Interviewer: The target is proteasome assembly chaperone 4 from Malassezia: MHSRAFVVRVPHAACPVMGVQVVVMQDTLLVWCGAVPSDIEDEAHDGAYAGALSRDWSVAMHVPSSTTMTTSLYRAAYHDDVSRRMSERLATKLGLRQLYLSLDLPDVLVPRGAAALAPEDARALQALERGLREGLQRASEASS

The starting antibody Fv is: VH: QVQLVQSGAEVKKPGSSVKVSCKASGGYIDDFGVSWVRQAPGQGLEWMGGIDLMDDTINYAQKFQGRVTITADESSAYMELSSLRSEDTAVYYCATTHKYWDPFVADYWGQGTLVTVSS VL: DIQMTQSPSTLSASVGDRVTITCRASQNINDNLAWYQQKPGKAPNLLIYKASNLFTGVPSRFSGSGSGTEFTLTISSLQPDDLATYYCQQYYKGTTFGQGTKVEVK

How does it sit?

Designer: The predictions cannot place it reliably. None of these binders was made or tested; structures and outcomes alike are computed. Numbering is sequential along each chain, and binder residues are marked VH or VL.

Interviewer: How would you characterise binding after VH D30→I, D31→W and H98→W?

Designer: Predicted binding is impaired, so we keep the start. Neither version settles on the target, leaving no contacts to explain why.

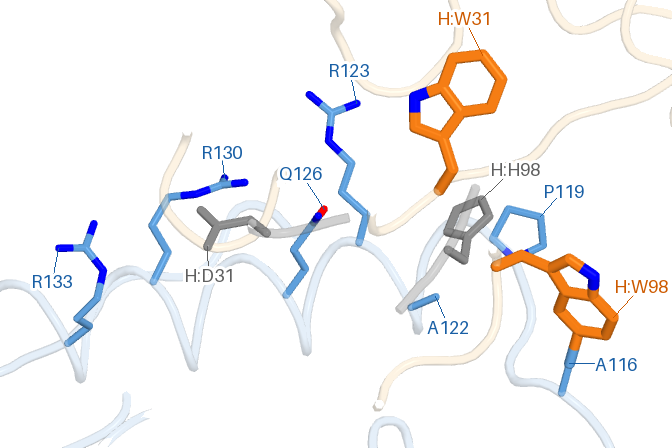
VH H98→W and D31→W with target A122, Q126 and R130; old side chains are gray, new ones orange and target residues blue. The close-ups each come from a single predicted structure, whose polar contacts are dashed; only those that persist from model to model count as bonds in the text.

Interviewer: Is VH W101→F with VL Y49→K and T56→S tolerated without loss of affinity?

Designer: No, predicted affinity falls, and the start remains the working design. Placement is still uncertain, so the cause is unclear.

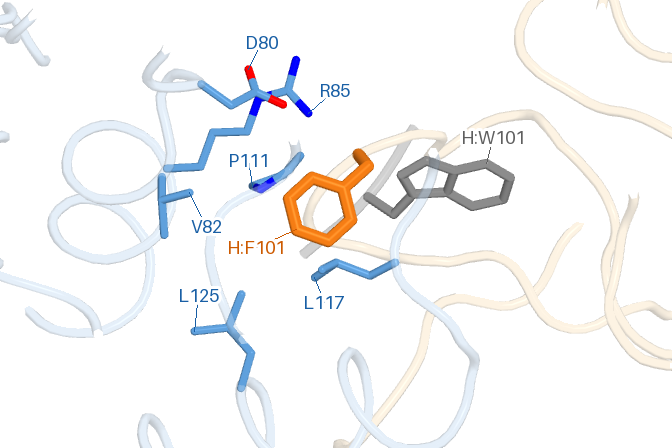
VH W101→F, overlaid, with target V82, R85 and L117.

Interviewer: Can VH H98→N, K99→V and D102→E be regarded as beneficial?

Designer: Yes, predicted binding benefits, and this becomes the working design. A defined pose emerges: VH N98 rests against target A122 and hydrogen-bonds to Q126, while VH V99 and E102 graze target R89 and A116, respectively. A compact amide, and removing a lysine near an arginine, may both help, but neither is isolated.

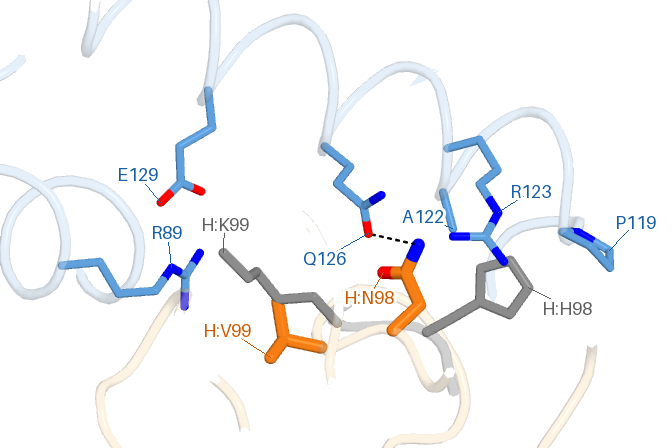
VH H98→N and K99→V with target R89, A122 and Q126.

Interviewer: Do VH N98→Y and Y100→T compromise recognition?

Designer: Yes, predicted recognition suffers badly, and both are dropped. Previously, VH Y100 hydrogen-bonded to target R89 and E129 and lay against A122, L125 and Q126. Now no reliable pose remains, perhaps because threonine cannot span that patch, or tyrosine crowds the asparagine's place.

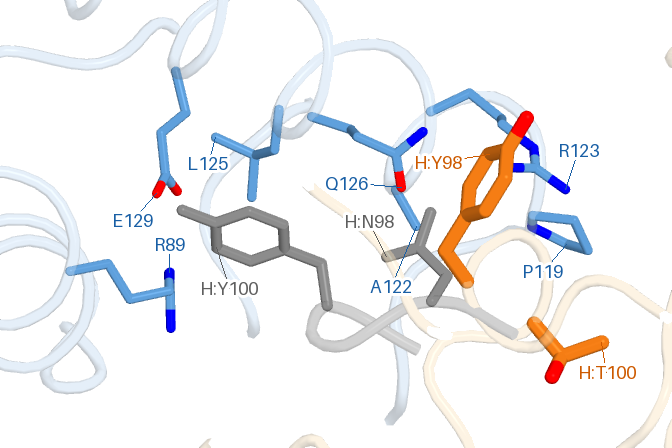
VH Y100→T and N98→Y, overlaid on the earlier pose, with target R89, Q126 and E129.

Interviewer: Does the VH D30→N, F32→N and Y100→S variant retain less affinity?

Designer: No, predicted affinity is about the same, in a different pose. VH N30 loses the salt bridge to target R133, VH N32 trades packing against target R123 and Q126 for a brush with P119, and VH S100 only grazes target D80. These losses do not explain the tie. The working design stays.

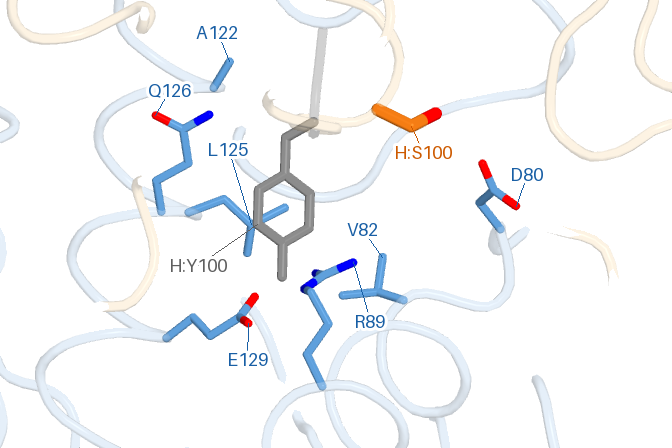
VH Y100→S with target D80, R89 and E129.

Interviewer: Is binding enhanced by VH D30→E, L53→E and D55→A?

Designer: No, modelled binding is essentially unaltered, so none is kept. The longer VH E30 pairs with target R130 as well as R133. That may offset VH E53 losing a backbone hydrogen bond to target K93, and VH A55 losing most contact with target R89.

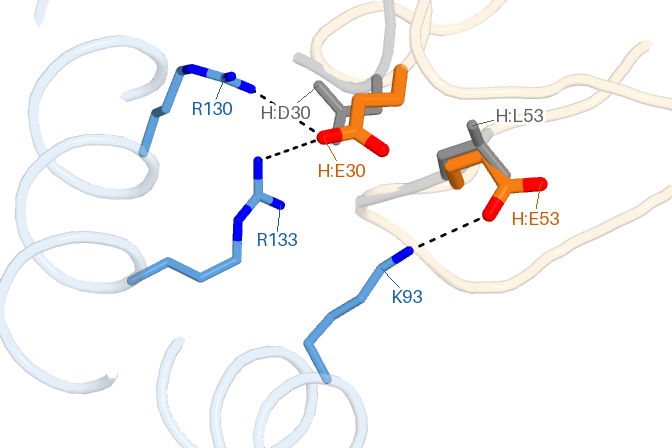
VH D30→E and L53→E with target K93, R130 and R133.

Interviewer: Characterise the step to VH Y28→D, D56→N and W101→V.

Designer: Predicted binding is severely impaired, and the step is discarded. VH Y28 leaned on target R130, VH D56 paired with target K93, and VH W101 hydrogen-bonded to target L117's backbone while covering P119 and A122. The variant has no dependable placement. Losing either ring or the charge could be responsible.

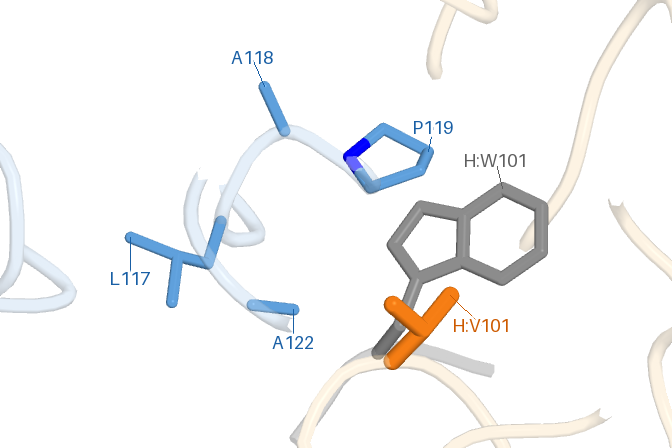
VH W101→V with target L117, P119 and A122.

Interviewer: Are VH Y28→R and L53→P tolerated alongside VL Y92→S?

Designer: Yes, predicted affinity even improves, and all carry forward. VH R28 still lies against target R130, despite their like charges, and adds a possibly helpful salt bridge to E134. VH P53 gives up the backbone bond to target K93, while VH V99 settles against target R89. VL position 92 makes no lasting contact either way. No single mutation can take the credit.

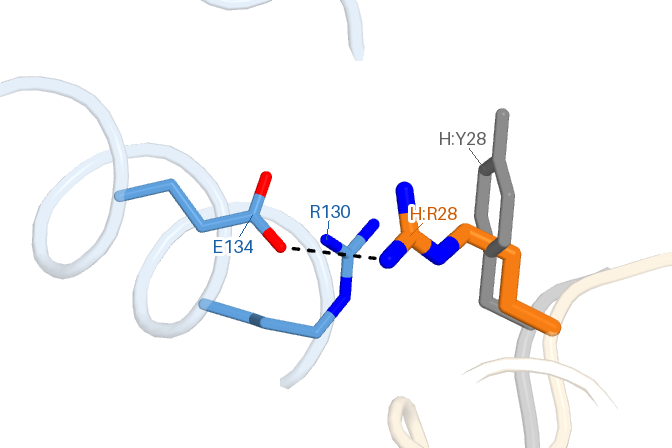
VH Y28→R, overlaid, with target R130 and E134.

Interviewer: Are VH D31→E and V99→L, with VL F55→V, beneficial?

Designer: No, they are predicted to be detrimental and are dropped. VH D31 had a salt bridge to target R130 and a backbone hydrogen bond to Q126; glutamate merely skims Q126, suggesting that length matters. VL V55 loses the ring's contact with target P119, whereas VH L99 preserves valine's contacts.

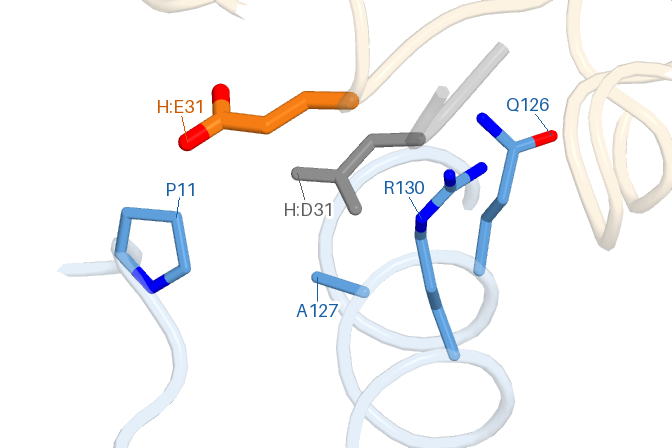
VH D31→E with target Q126, A127 and R130.

Interviewer: Do VH R28→D and M54→Y compromise recognition?

Designer: Yes, modelled recognition declines, so neither stays. VH D28 pairs with target R133 instead of E134, and VH Y54, like the methionine, hardly reaches the target. Elsewhere, VH F32 leaves target R123 and VH N98 loses its bond to target A122's backbone, which may outweigh the new contacts.

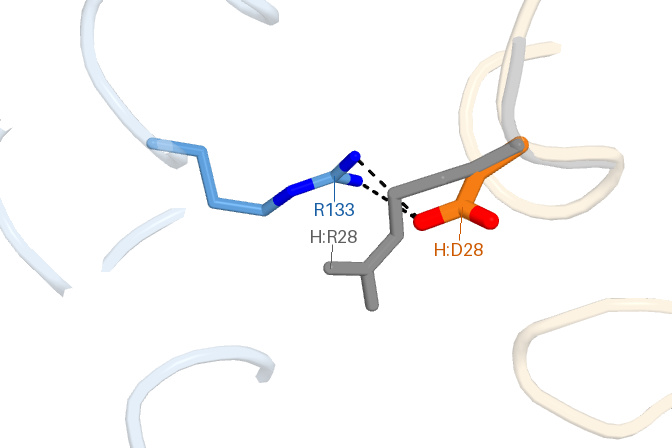
VH R28→D, overlaid, with target R133.

Interviewer: Does the VH D30→R, F32→Y and W101→F variant hold less affinity?

Designer: No, about the same is expected, and the working design stands. VH R30 swaps a salt bridge to target R130 for a backbone hydrogen bond, bringing like charges close. VH Y32 still meets target R123. VH F101 keeps target P119 but loses the L117 bond. New contacts from VH P53 and M54 may compensate.

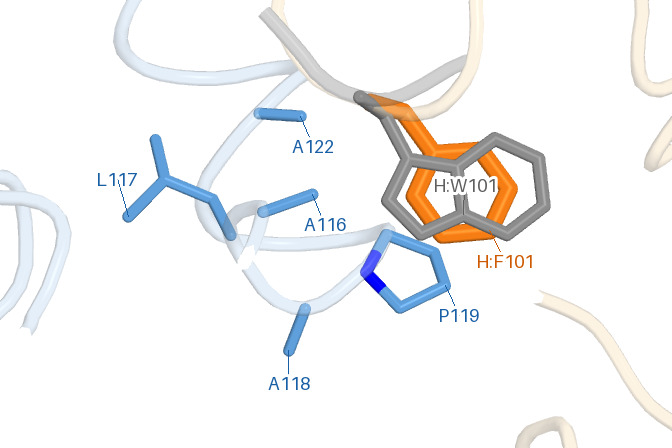
VH W101→F with target L117, P119 and A122.

Interviewer: Do VH G33→A and D107→E enhance binding?

Designer: No, computed binding hardly changes, and neither is adopted. VH A33 loses only a faint contact with target Q126, and either acid at VH 107 pairs with target R123, which plausibly explains the tolerance.

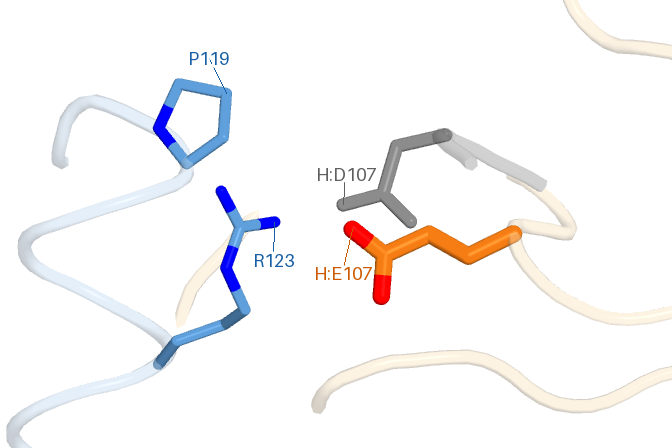
VH D107→E with target P119 and R123.

Interviewer: What is the binding outcome of VH D31→Q and F32→T?

Designer: Binding is predicted to weaken, so both are set aside. Neutral VH Q31 keeps the backbone bond to target Q126 but loses the R130 salt bridge. VH T32 lacks the ring that lay along target R123. Either loss could matter.

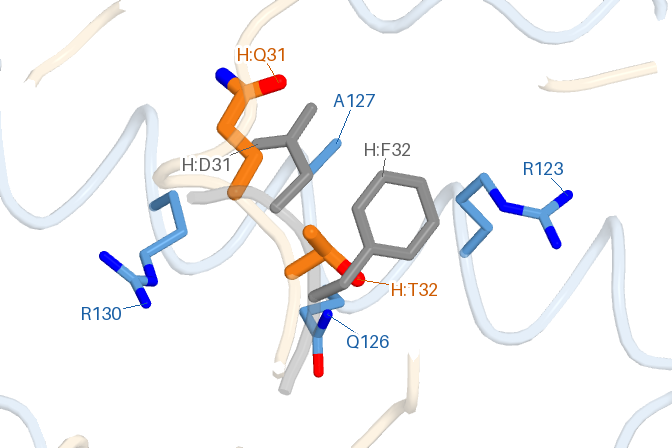
VH D31→Q and F32→T with target R123, Q126 and R130.

Interviewer: Is VH W101→Y with VL N53→K tolerated without losing affinity?

Designer: Yes, predicted affinity rises, and both are kept. Tyrosine, also an aromatic hydrogen-bond donor, retains the bond to target L117's backbone and the A122 packing. VL position 53 has no stable contact before or after. The pose shifts: VH D52 pairs with target K93, VH P53 engages target Q126 and R130, and VH R28 loses its bridge to target E134. The gain may come from this repositioning, through either mutation.

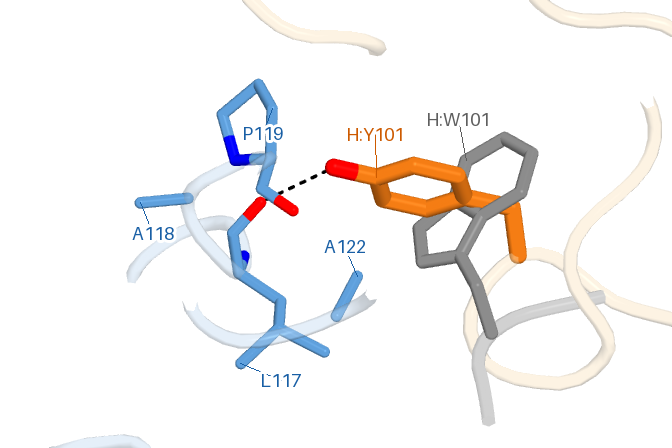
VH W101→Y, overlaid, with target L117, P119 and A122.

Interviewer: Which design is best overall?

Designer: The one carrying VH Y28→R, L53→P, H98→N, K99→V, W101→Y and D102→E, with VL N53→K and Y92→S. It is predicted to bind far better than the start, with moderate confidence in its interface: VH: QVQLVQSGAEVKKPGSSVKVSCKASGGRIDDFGVSWVRQAPGQGLEWMGGIDPMDDTINYAQKFQGRVTITADESSAYMELSSLRSEDTAVYYCATTNVYYEPFVADYWGQGTLVTVSS VL: DIQMTQSPSTLSASVGDRVTITCRASQNINDNLAWYQQKPGKAPNLLIYKASKLFTGVPSRFSGSGSGTEFTLTISSLQPDDLATYYCQQYSKGTTFGQGTKVEVK

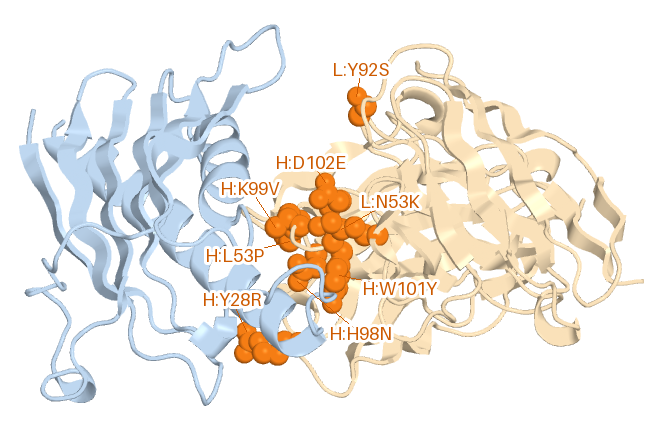
The final complex, with the target pale blue, the binder pale orange and mutated side chains as orange spheres.

Interviewer: What does this target want from a binder?

Designer: The predictions favor a CDR-H3 that combines packing with hydrogen bonds around target A122 and Q126: a small amide at VH 98, valine at VH 99, tyrosine at VH 100 and an aromatic donor at VH 101. Around that core, they favor a ring at VH 32 against target R123, and acids facing basic residues: VH D52 and D55 at target K93, VH D56 at target R130, and VH E102 at target R85.

They lean against replacing VH D31, putting bulky rings at VH 98 or shrinking VH 101 to valine. Because mutations came in groups, these preferences remain inferences, and even VH Y100 and F32 could be replaced without predicted loss when the pose changed.